# An antibody Fv against an EthD domain protein

The target, an EthD domain-containing protein from Nocardiaceae: MEQGILYVTSRPSSREREAEYNEWYGLHLREVCAIPGFTGARRFAPVQDDGPYVAVYDIEAEDITEALAGLYAATAKEGQMQLSDSMQMDPPPTIRLLRLCGTHAVNR

The starting Fv: VH: EVKLEESGGGLVQPGGSMKLSCVASGFHSNHYSINWVRQSPEKGLEWVAEIKFKPNKEVTYYAESVKGRFTISSDKSKRSVYLQMNNLRAEDTGIYFCSLIILYMAYWGQGTLVTVSS VL: QAVVTQESALTTSPGETVTLTCRSSTGAITESSEFNWVQEKPDHLFTGLIGGVNLRNPGVPARFSGSLIGDKAALTITGAQTDDEAIYFCALRYDNSWVFGGGTKLTVL

Predicted starting complex, target first:
Amino acid sequence: MEQGILYVTSRPSSREREAEYNEWYGLHLREVCAIPGFTGARRFAPVQDDGPYVAVYDIEAEDITEALAGLYAATAKEGQMQLSDSMQMDPPPTIRLLRLCGTHAVNR
Amino acid sequence: EVKLEESGGGLVQPGGSMKLSCVASGFHSNHYSINWVRQSPEKGLEWVAEIKFKPNKEVTYYAESVKGRFTISSDKSKRSVYLQMNNLRAEDTGIYFCSLIILYMAYWGQGTLVTVSS
Amino acid sequence: QAVVTQESALTTSPGETVTLTCRSSTGAITESSEFNWVQEKPDHLFTGLIGGVNLRNPGVPARFSGSLIGDKAALTITGAQTDDEAIYFCALRYDNSWVFGGGTKLTVL
């Protein structure tokens, strides 16, 4: 089993639509996590600047690239993955697939 | 399965008109674009026009070489995108492809040949 | 005028790793760039390979990977096969237009 993440940065399409964007993203996290290989998700808001929001999806699969392929295949299925126009698409979200290459745990 | 089929190419005289069609199916996205790209021996691959689909609007863009002569349009009920080409010139000769982009993923059709010759 | 530049030709052998590059006159290609790698096989058969910098299209073999090397985009074929012999184009969106490179002819001997 490989471990990795899908790292996604995105922005609301406008300040006025930011609440709509965040509400939609809650549903979107669940839609992504329904795809085989995705095991959880966390979302992060900018703290001290107007930078993008970040979604981090945990992936566990024999081949983490097949999980990414499954995500794109879901865009072909009616009703399975609907993107909101409250998310900025010009430019589109950035998307990175990353393999786990190191860990450290704090002993308590 | 994503599928793209172009049609409508053929022989046309300079100054003439032609309408190409692209039927695009096998996907369910509310954010995507269809692009016309042409290939010729002289210029290689050259982007021609784009129509971007968003939930409540369409946005179109054109290469400078075709602006004012070509019009991209759609009929969503037929899953079709069209390229109306007017005032055709010899340099418009080429194989015309439609290409679908969903986010970053690009899919291509088989192409249709347009020959502009006397 | 944006110019997208690729190697005109590269030669490799079955089992070798080969890297193709794509550079833009408009600046660095980044992970936020609207960018694609496309394969052309005879007769004018185009297949999308990589979307964005490194997102492999569904059904594309795992030996194809995308990356950034400095300011350039790169396509790497790890363990090239004879049927990888093709022309490889990159395309970059700039100023609401798409700009294609001239293509790299890859020969696999």

The site spanned a target helix around Tyr72 and Thr75, the loop running from Lys77 to Pro93, and the strand containing Ile95. Residues are numbered sequentially along each chain. All structures and outcomes came from computational prediction, not from an assay. Each design was built on, and compared with, the best so far, called the working design.

## CDR-H3 and its neighbors

The first design, heavy-chain Lys52Ala + Leu103Phe, was predicted to impair binding. Alanine gave up the salt bridge to target Asp90. The phenylalanine still met target Tyr72 but exchanged Leu83 and Met89 for Thr75 and Ala76, and the pose shifted. Either the lost charge or the added bulk could have been responsible.

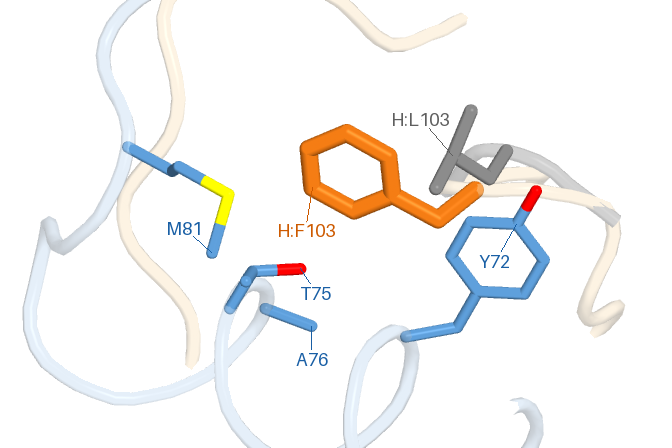
Heavy-chain Leu103Phe near target Tyr72, Thr75 and Ala76, with the old binder overlaid on the new pose (old side chain gray, new orange, target blue). In every panel, a dashed line is a polar contact in that particular model; the text counts only contacts that most of the models share.

Heavy-chain Tyr104Leu + light-chain Leu55Thr looked like a far worse binder in the model. The tyrosine had rested against target Pro92 and Ile95 and hydrogen-bonded to the Pro93 backbone, while the light-chain leucine had covered target Leu68 and Ile95. The new complex could not be placed reliably.

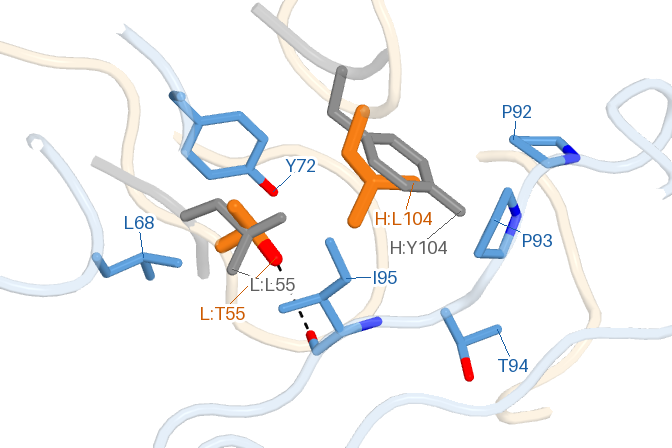
Heavy-chain Tyr104Leu + light-chain Leu55Thr near target Leu68, Pro93 and Ile95.

In simulations, heavy-chain Phe27Met + Tyr104Thr was predicted to bind far less favorably, again without a dependable pose. Phe27 had only grazed the target, so the mutation at 104 was the likelier cause: threonine is polar but much shorter than tyrosine. The starting Fv remained the working design.

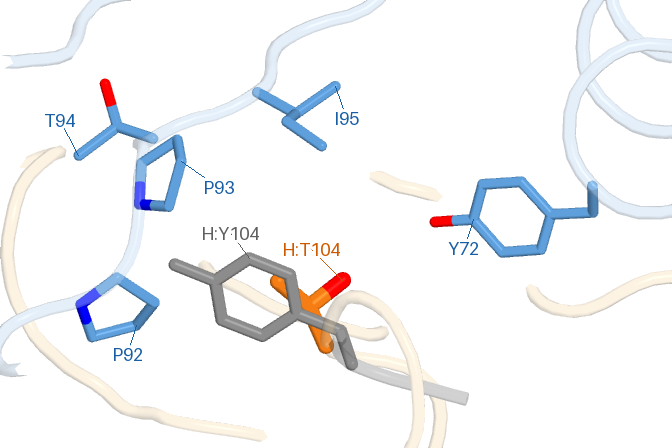
Heavy-chain Tyr104Thr near target Pro92, Pro93 and Ile95.

## CDR-H1 and the surrounding loops

Heavy-chain His28Tyr + Ser29Phe was predicted to enhance binding. Tyr28 kept the histidine's contacts with target residues 75–78 and added a backbone hydrogen bond to Gln82. Where serine had merely brushed target Thr75, Phe29 lay against both Thr75 and Leu83, plausibly burying more nonpolar surface. Both mutations were carried forward.

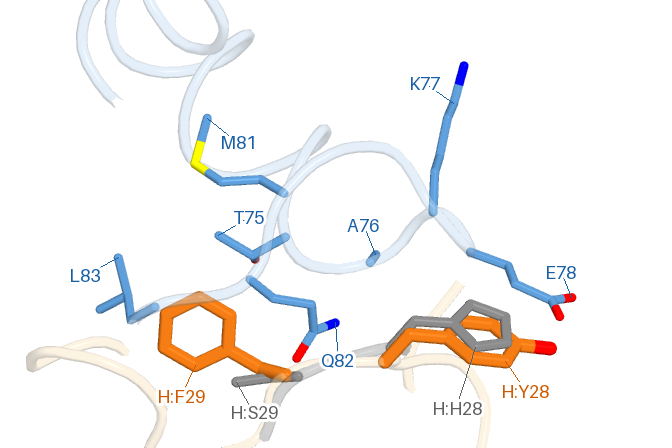
Heavy-chain His28Tyr + Ser29Phe beside target residues 75–78 and Leu83.

Heavy-chain His31Phe + Tyr104His looked like a far better binder in the model. Phe31 extended the histidine's contact with target Met89 to Leu83, an apt pairing of hydrophobic side chains. His104 preserved the hydrogen bond to the target Pro93 backbone and packed against Pro92 and Ile95, which the tyrosine had no longer done in the working design. The pair was kept, although their separate contributions were unknown.

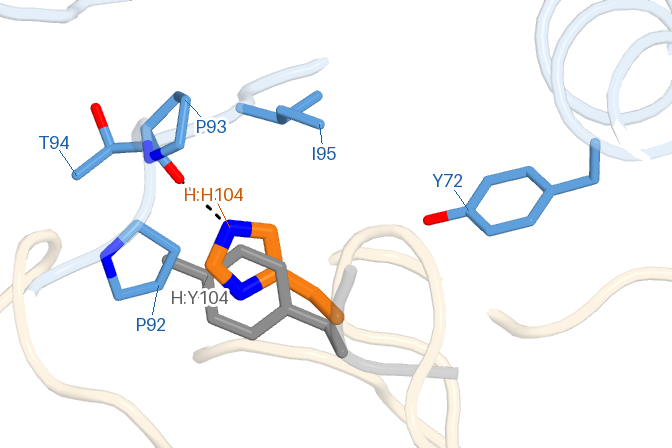
Heavy-chain Tyr104His near target Pro92, Pro93 and Ile95.

Heavy-chain Met105Ile + light-chain Arg56Gln was computed to bind more favorably. Isoleucine met target Tyr72 as methionine had, and glutamine, like arginine, touched the target helix only lightly. The gain may have arisen nearby, where light-chain Asn54 acquired a hydrogen bond to the target Leu97 backbone and light-chain Leu55 packed against target Leu68. This became the working design.

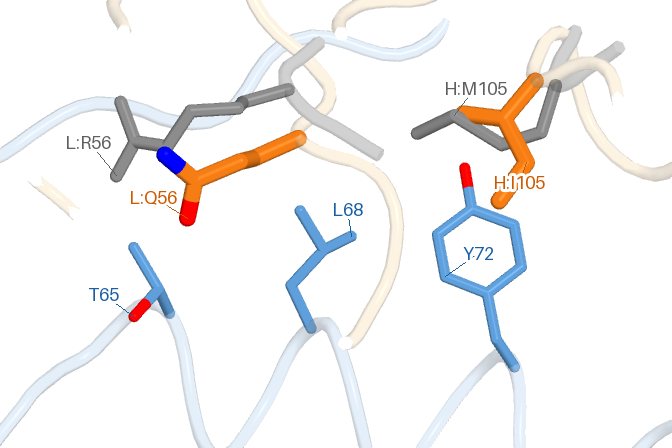
Heavy-chain Met105Ile + light-chain Arg56Gln near target Thr65, Leu68 and Tyr72.

Heavy-chain Phe29Ser + Pro55Gly was predicted to impair binding severely. Serine could not replace the ring's packing against target Thr75, Met81 and Leu83, and glycine lost the proline's contacts with Asp85 and Met89. Hydrogen bonds from heavy-chain Tyr28 and Asn30 to target Gln82 also disappeared.

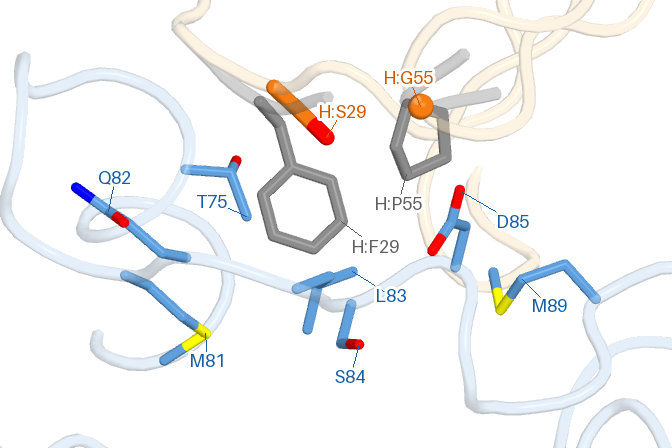
Heavy-chain Phe29Ser + Pro55Gly near target Thr75, Leu83, Asp85 and Met89.

Heavy-chain Asn30Ala + Ile102Gln looked like a much poorer binder in the model. The asparagine had hydrogen-bonded to target Gln82 and the Leu83 backbone, whereas alanine made no lasting contact. Gln102 replaced packing against target Thr75 with a hydrogen bond, which evidently did not rescue the design.

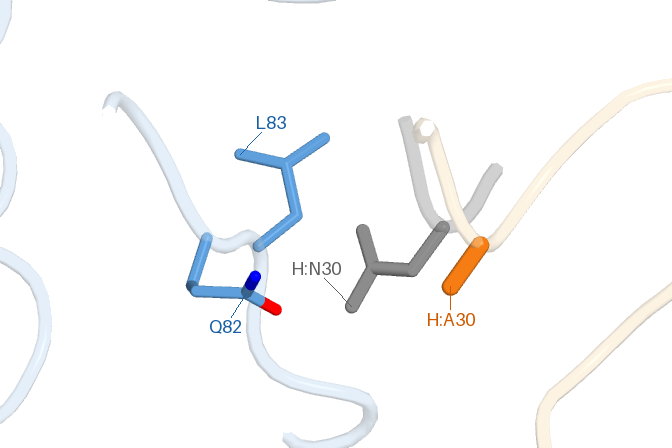
Heavy-chain Asn30Ala near target Gln82 and Leu83.

## The nonpolar patches beneath CDR-H1 and CDR-H3

From simulations of the complex, heavy-chain Leu103Val + light-chain Asn54Phe was expected to bind less favorably. The leucine had packed against target Leu71 and Tyr72, with a backbone hydrogen bond to the latter, but the shorter valine made only glancing contacts elsewhere. Phe54 traded the hydrogen bond to the target Leu97 backbone for packing against Arg96.

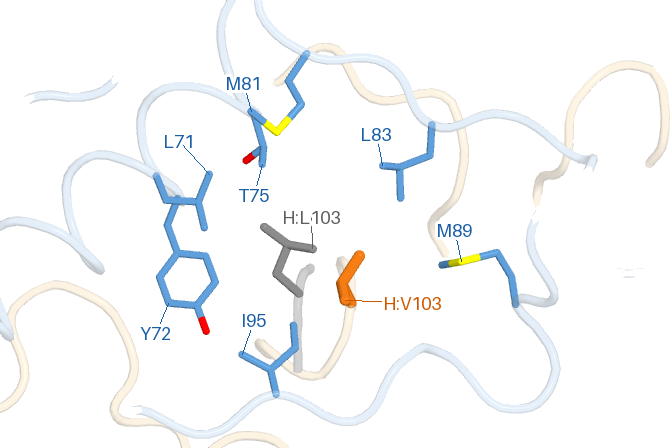
Heavy-chain Leu103Val near target Leu71, Tyr72 and Leu83.

Heavy-chain Phe27Ser + Leu103Val was predicted to weaken binding greatly. Valine again lost the leucine's hold on the target helix. Position 27 stayed peripheral, yet the pose shifted and heavy-chain Tyr28 lost its backbone hydrogen bond to target Thr75. Phe27 may therefore have helped to shape CDR-H1.

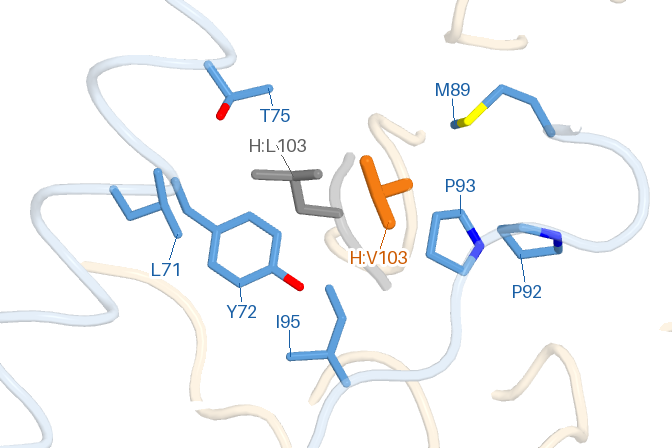
Heavy-chain Leu103Val near target Leu71, Tyr72 and Met89.

Heavy-chain Phe29Leu + Phe31Met looked neither better nor worse in the model. Leu29 reached the same three target residues as the ring, and Met31 retained Leu83 and Met89 while exchanging Pro92 for Asp85. These positions seemed to need hydrophobic bulk more than aromaticity. The working design kept both phenylalanines.

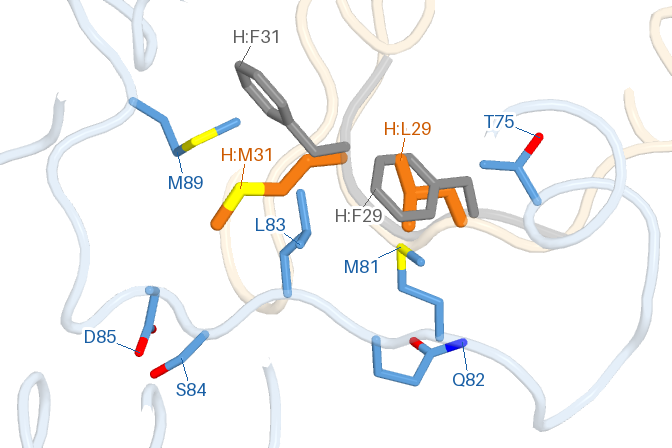
Heavy-chain Phe29Leu + Phe31Met near target Thr75, Met81, Leu83 and Met89.

In simulations, heavy-chain Phe31Leu + His104Phe was predicted to bind far less favorably. Leu31 still covered target Leu83 and Met89, though not Pro92. Phe104 packed against target Pro93 and Ile95, but its ring has no hydrogen-bond donor, and the bond to the Pro93 backbone vanished. That was plausibly the greater loss.

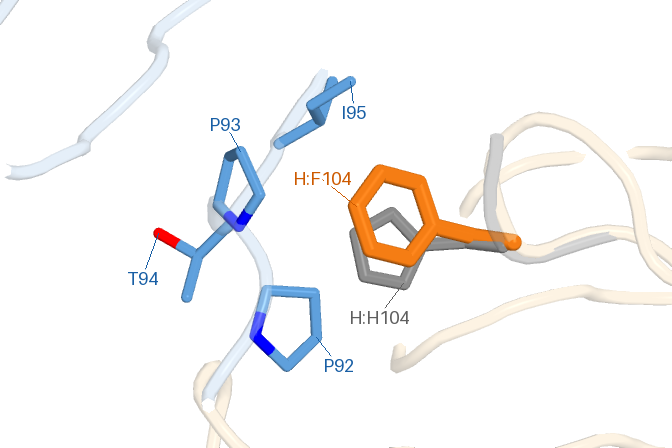
Heavy-chain His104Phe near target Pro92, Pro93 and Ile95.

Heavy-chain Phe29Trp + His104Val was predicted to impair binding sharply. Tryptophan kept target Thr75 and Leu83 and added a backbone hydrogen bond to Thr75, but lost Met81. Valine, small and nonpolar, maintained none of the histidine's contacts.

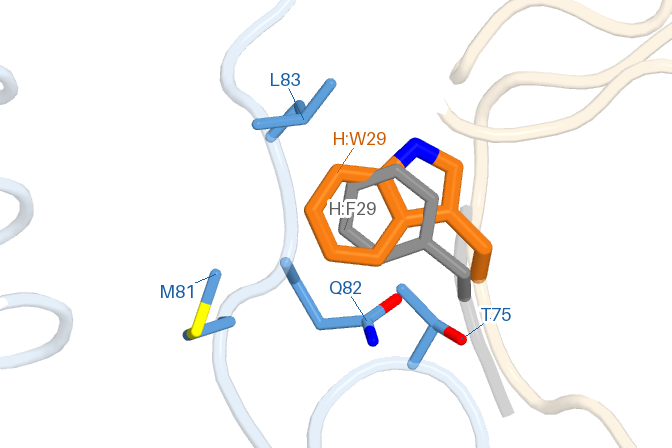
Heavy-chain Phe29Trp near target Thr75, Met81 and Leu83.

Heavy-chain Phe29Ser + His104Tyr, which restored two starting residues, looked like a far worse binder in the model. Tyrosine kept the hydrogen bond to the target Pro93 backbone but lost Pro92, and serine again left Met81 and Leu83 uncovered. That hydrogen bond alone was apparently not enough.

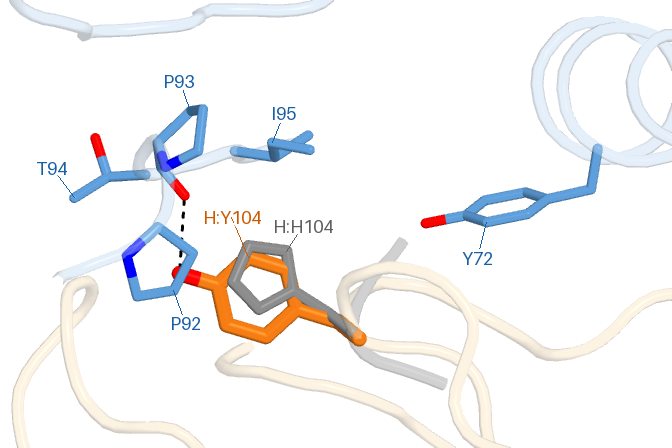
Heavy-chain His104Tyr near target Pro92, Pro93 and Ile95.

## The rim and the adjoining core

Heavy-chain Phe27Met + light-chain Glu34Gly was computed to bind less favorably. Methionine skimmed target Thr75 and Ala76 much as phenylalanine had, while glycine surrendered the glutamate's packing against target Pro92. Either that loss or a change in loop shape could have accounted for the result.

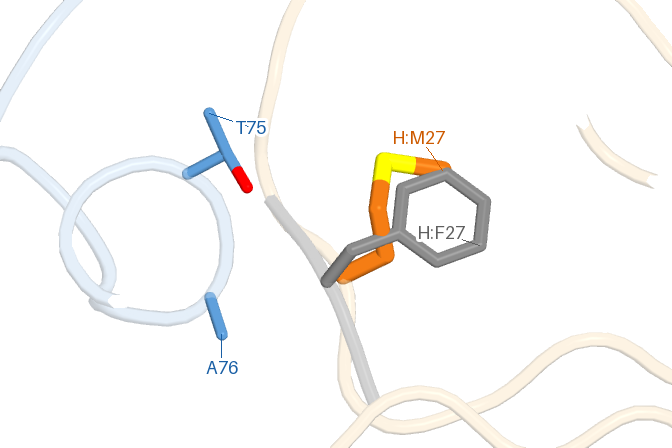
Heavy-chain Phe27Met near target Thr75 and Ala76.

Heavy-chain Asn30Met + His104Ile was predicted to weaken binding markedly. Met30 retained only packing against target Leu83, and Ile104 only against Ile95. Both stayed in contact, but neither nonpolar side chain could supply its predecessor's hydrogen bonds.

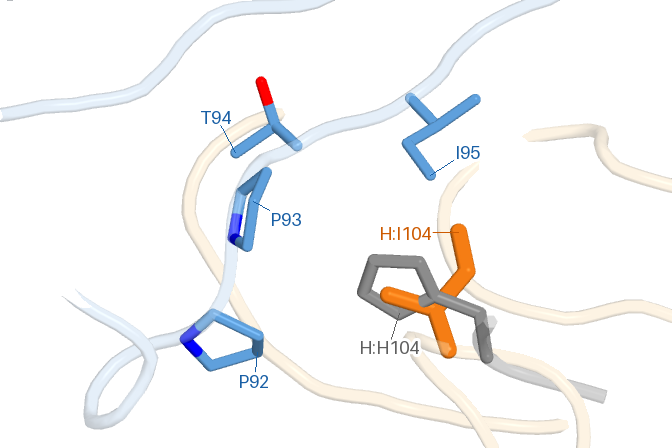
Heavy-chain His104Ile near target Pro92, Pro93 and Ile95.

Heavy-chain Phe29Thr + Ile102Thr looked like a worse binder in the model. Thr29 packed against target Thr75 and formed a backbone hydrogen bond with it, but no longer reached Met81 or Leu83. Thr102 lost the isoleucine's contact with target Thr75. Both mutations reduced the hydrophobic surface presented to this patch.

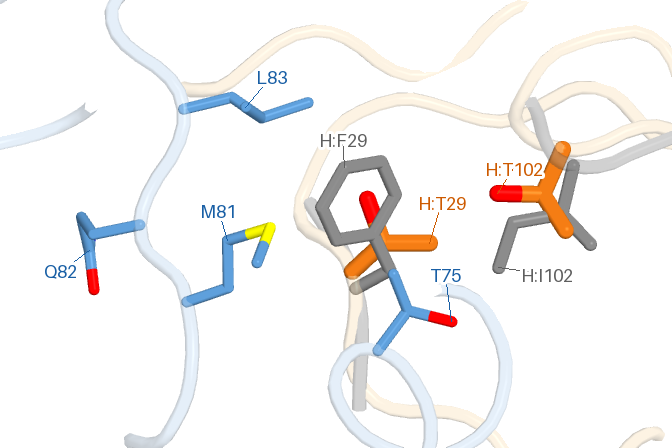
Heavy-chain Phe29Thr + Ile102Thr near target Thr75, Met81 and Leu83.

From simulations of the complex, heavy-chain Phe27Asn + Asn30Tyr was expected to bind far less favorably. Asn27 gained backbone hydrogen bonds to target Ala76 and Lys77, but heavy-chain Tyr28 lost its bond to target Thr75 and its packing against Lys77 and Glu78. Tyr30 lay against target His28, Thr75 and Leu83 without the asparagine's hydrogen bonds. The new contacts apparently did not repay those they displaced.

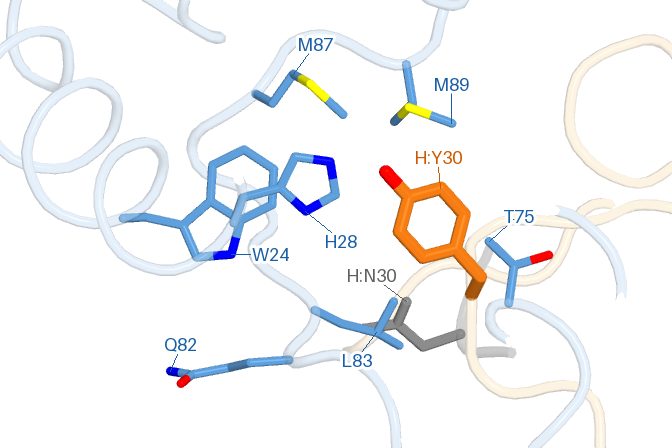
Heavy-chain Asn30Tyr near target His28, Thr75, Gln82 and Leu83.

## The interface as a whole

The best design combined heavy-chain His28Tyr + Ser29Phe + His31Phe + Tyr104His + Met105Ile with light-chain Arg56Gln. It had a confidently modeled interface and was predicted to bind far better than the starting Fv.

Its sequence: VH: EVKLEESGGGLVQPGGSMKLSCVASGFYFNFYSINWVRQSPEKGLEWVAEIKFKPNKEVTYYAESVKGRFTISSDKSKRSVYLQMNNLRAEDTGIYFCSLIILHIAYWGQGTLVTVSS VL: QAVVTQESALTTSPGETVTLTCRSSTGAITESSEFNWVQEKPDHLFTGLIGGVNLQNPGVPARFSGSLIGDKAALTITGAQTDDEAIYFCALRYDNSWVFGGGTKLTVL

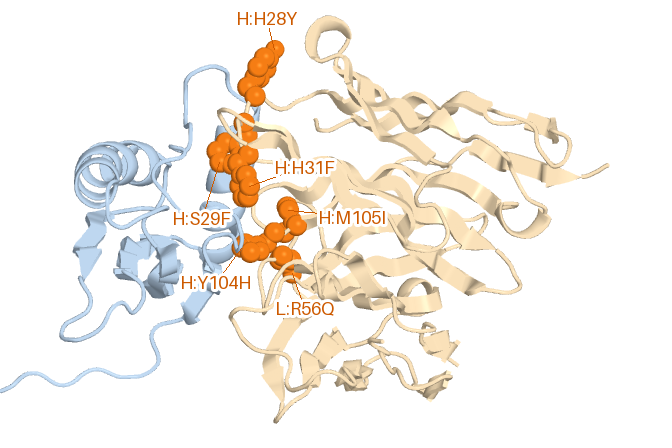
The final complex, with the target pale blue, the binder pale orange and side chains that differ from the start as orange spheres.

Because mutations came in pairs, preferences at single positions remained inferences. The predictions favored large hydrophobic side chains at heavy-chain 29 and 31, covering target Thr75, Met81, Leu83 and Met89, with two phenylalanines or leucine plus methionine serving about equally. Beside them, heavy-chain Tyr28 lay along target residues 75–78, and heavy-chain Asn30 supplied hydrogen bonds to target Gln82 and Leu83.

In the heavy-chain CDR-H3, the predictions favored nonpolar Ile102, Leu103 and Ile105 against the target helix, and at 104 a histidine, whose ring both packed against target Pro92 and Ile95 and could hydrogen-bond to the Pro93 backbone. The best design also retained salt bridges from heavy-chain Lys52 and Lys54 to target Asp90, light-chain Leu55 against target Leu68 and Ile95, and light-chain Asn54 bonded to the target Leu97 backbone.

On the heavy chain, the predictions argued against small polar residues at 29, nonpolar ones at 104, and replacing Asn30 or Leu103. They also counseled leaving Phe27 alone: it made little contact, yet every design that changed it was predicted to bind worse.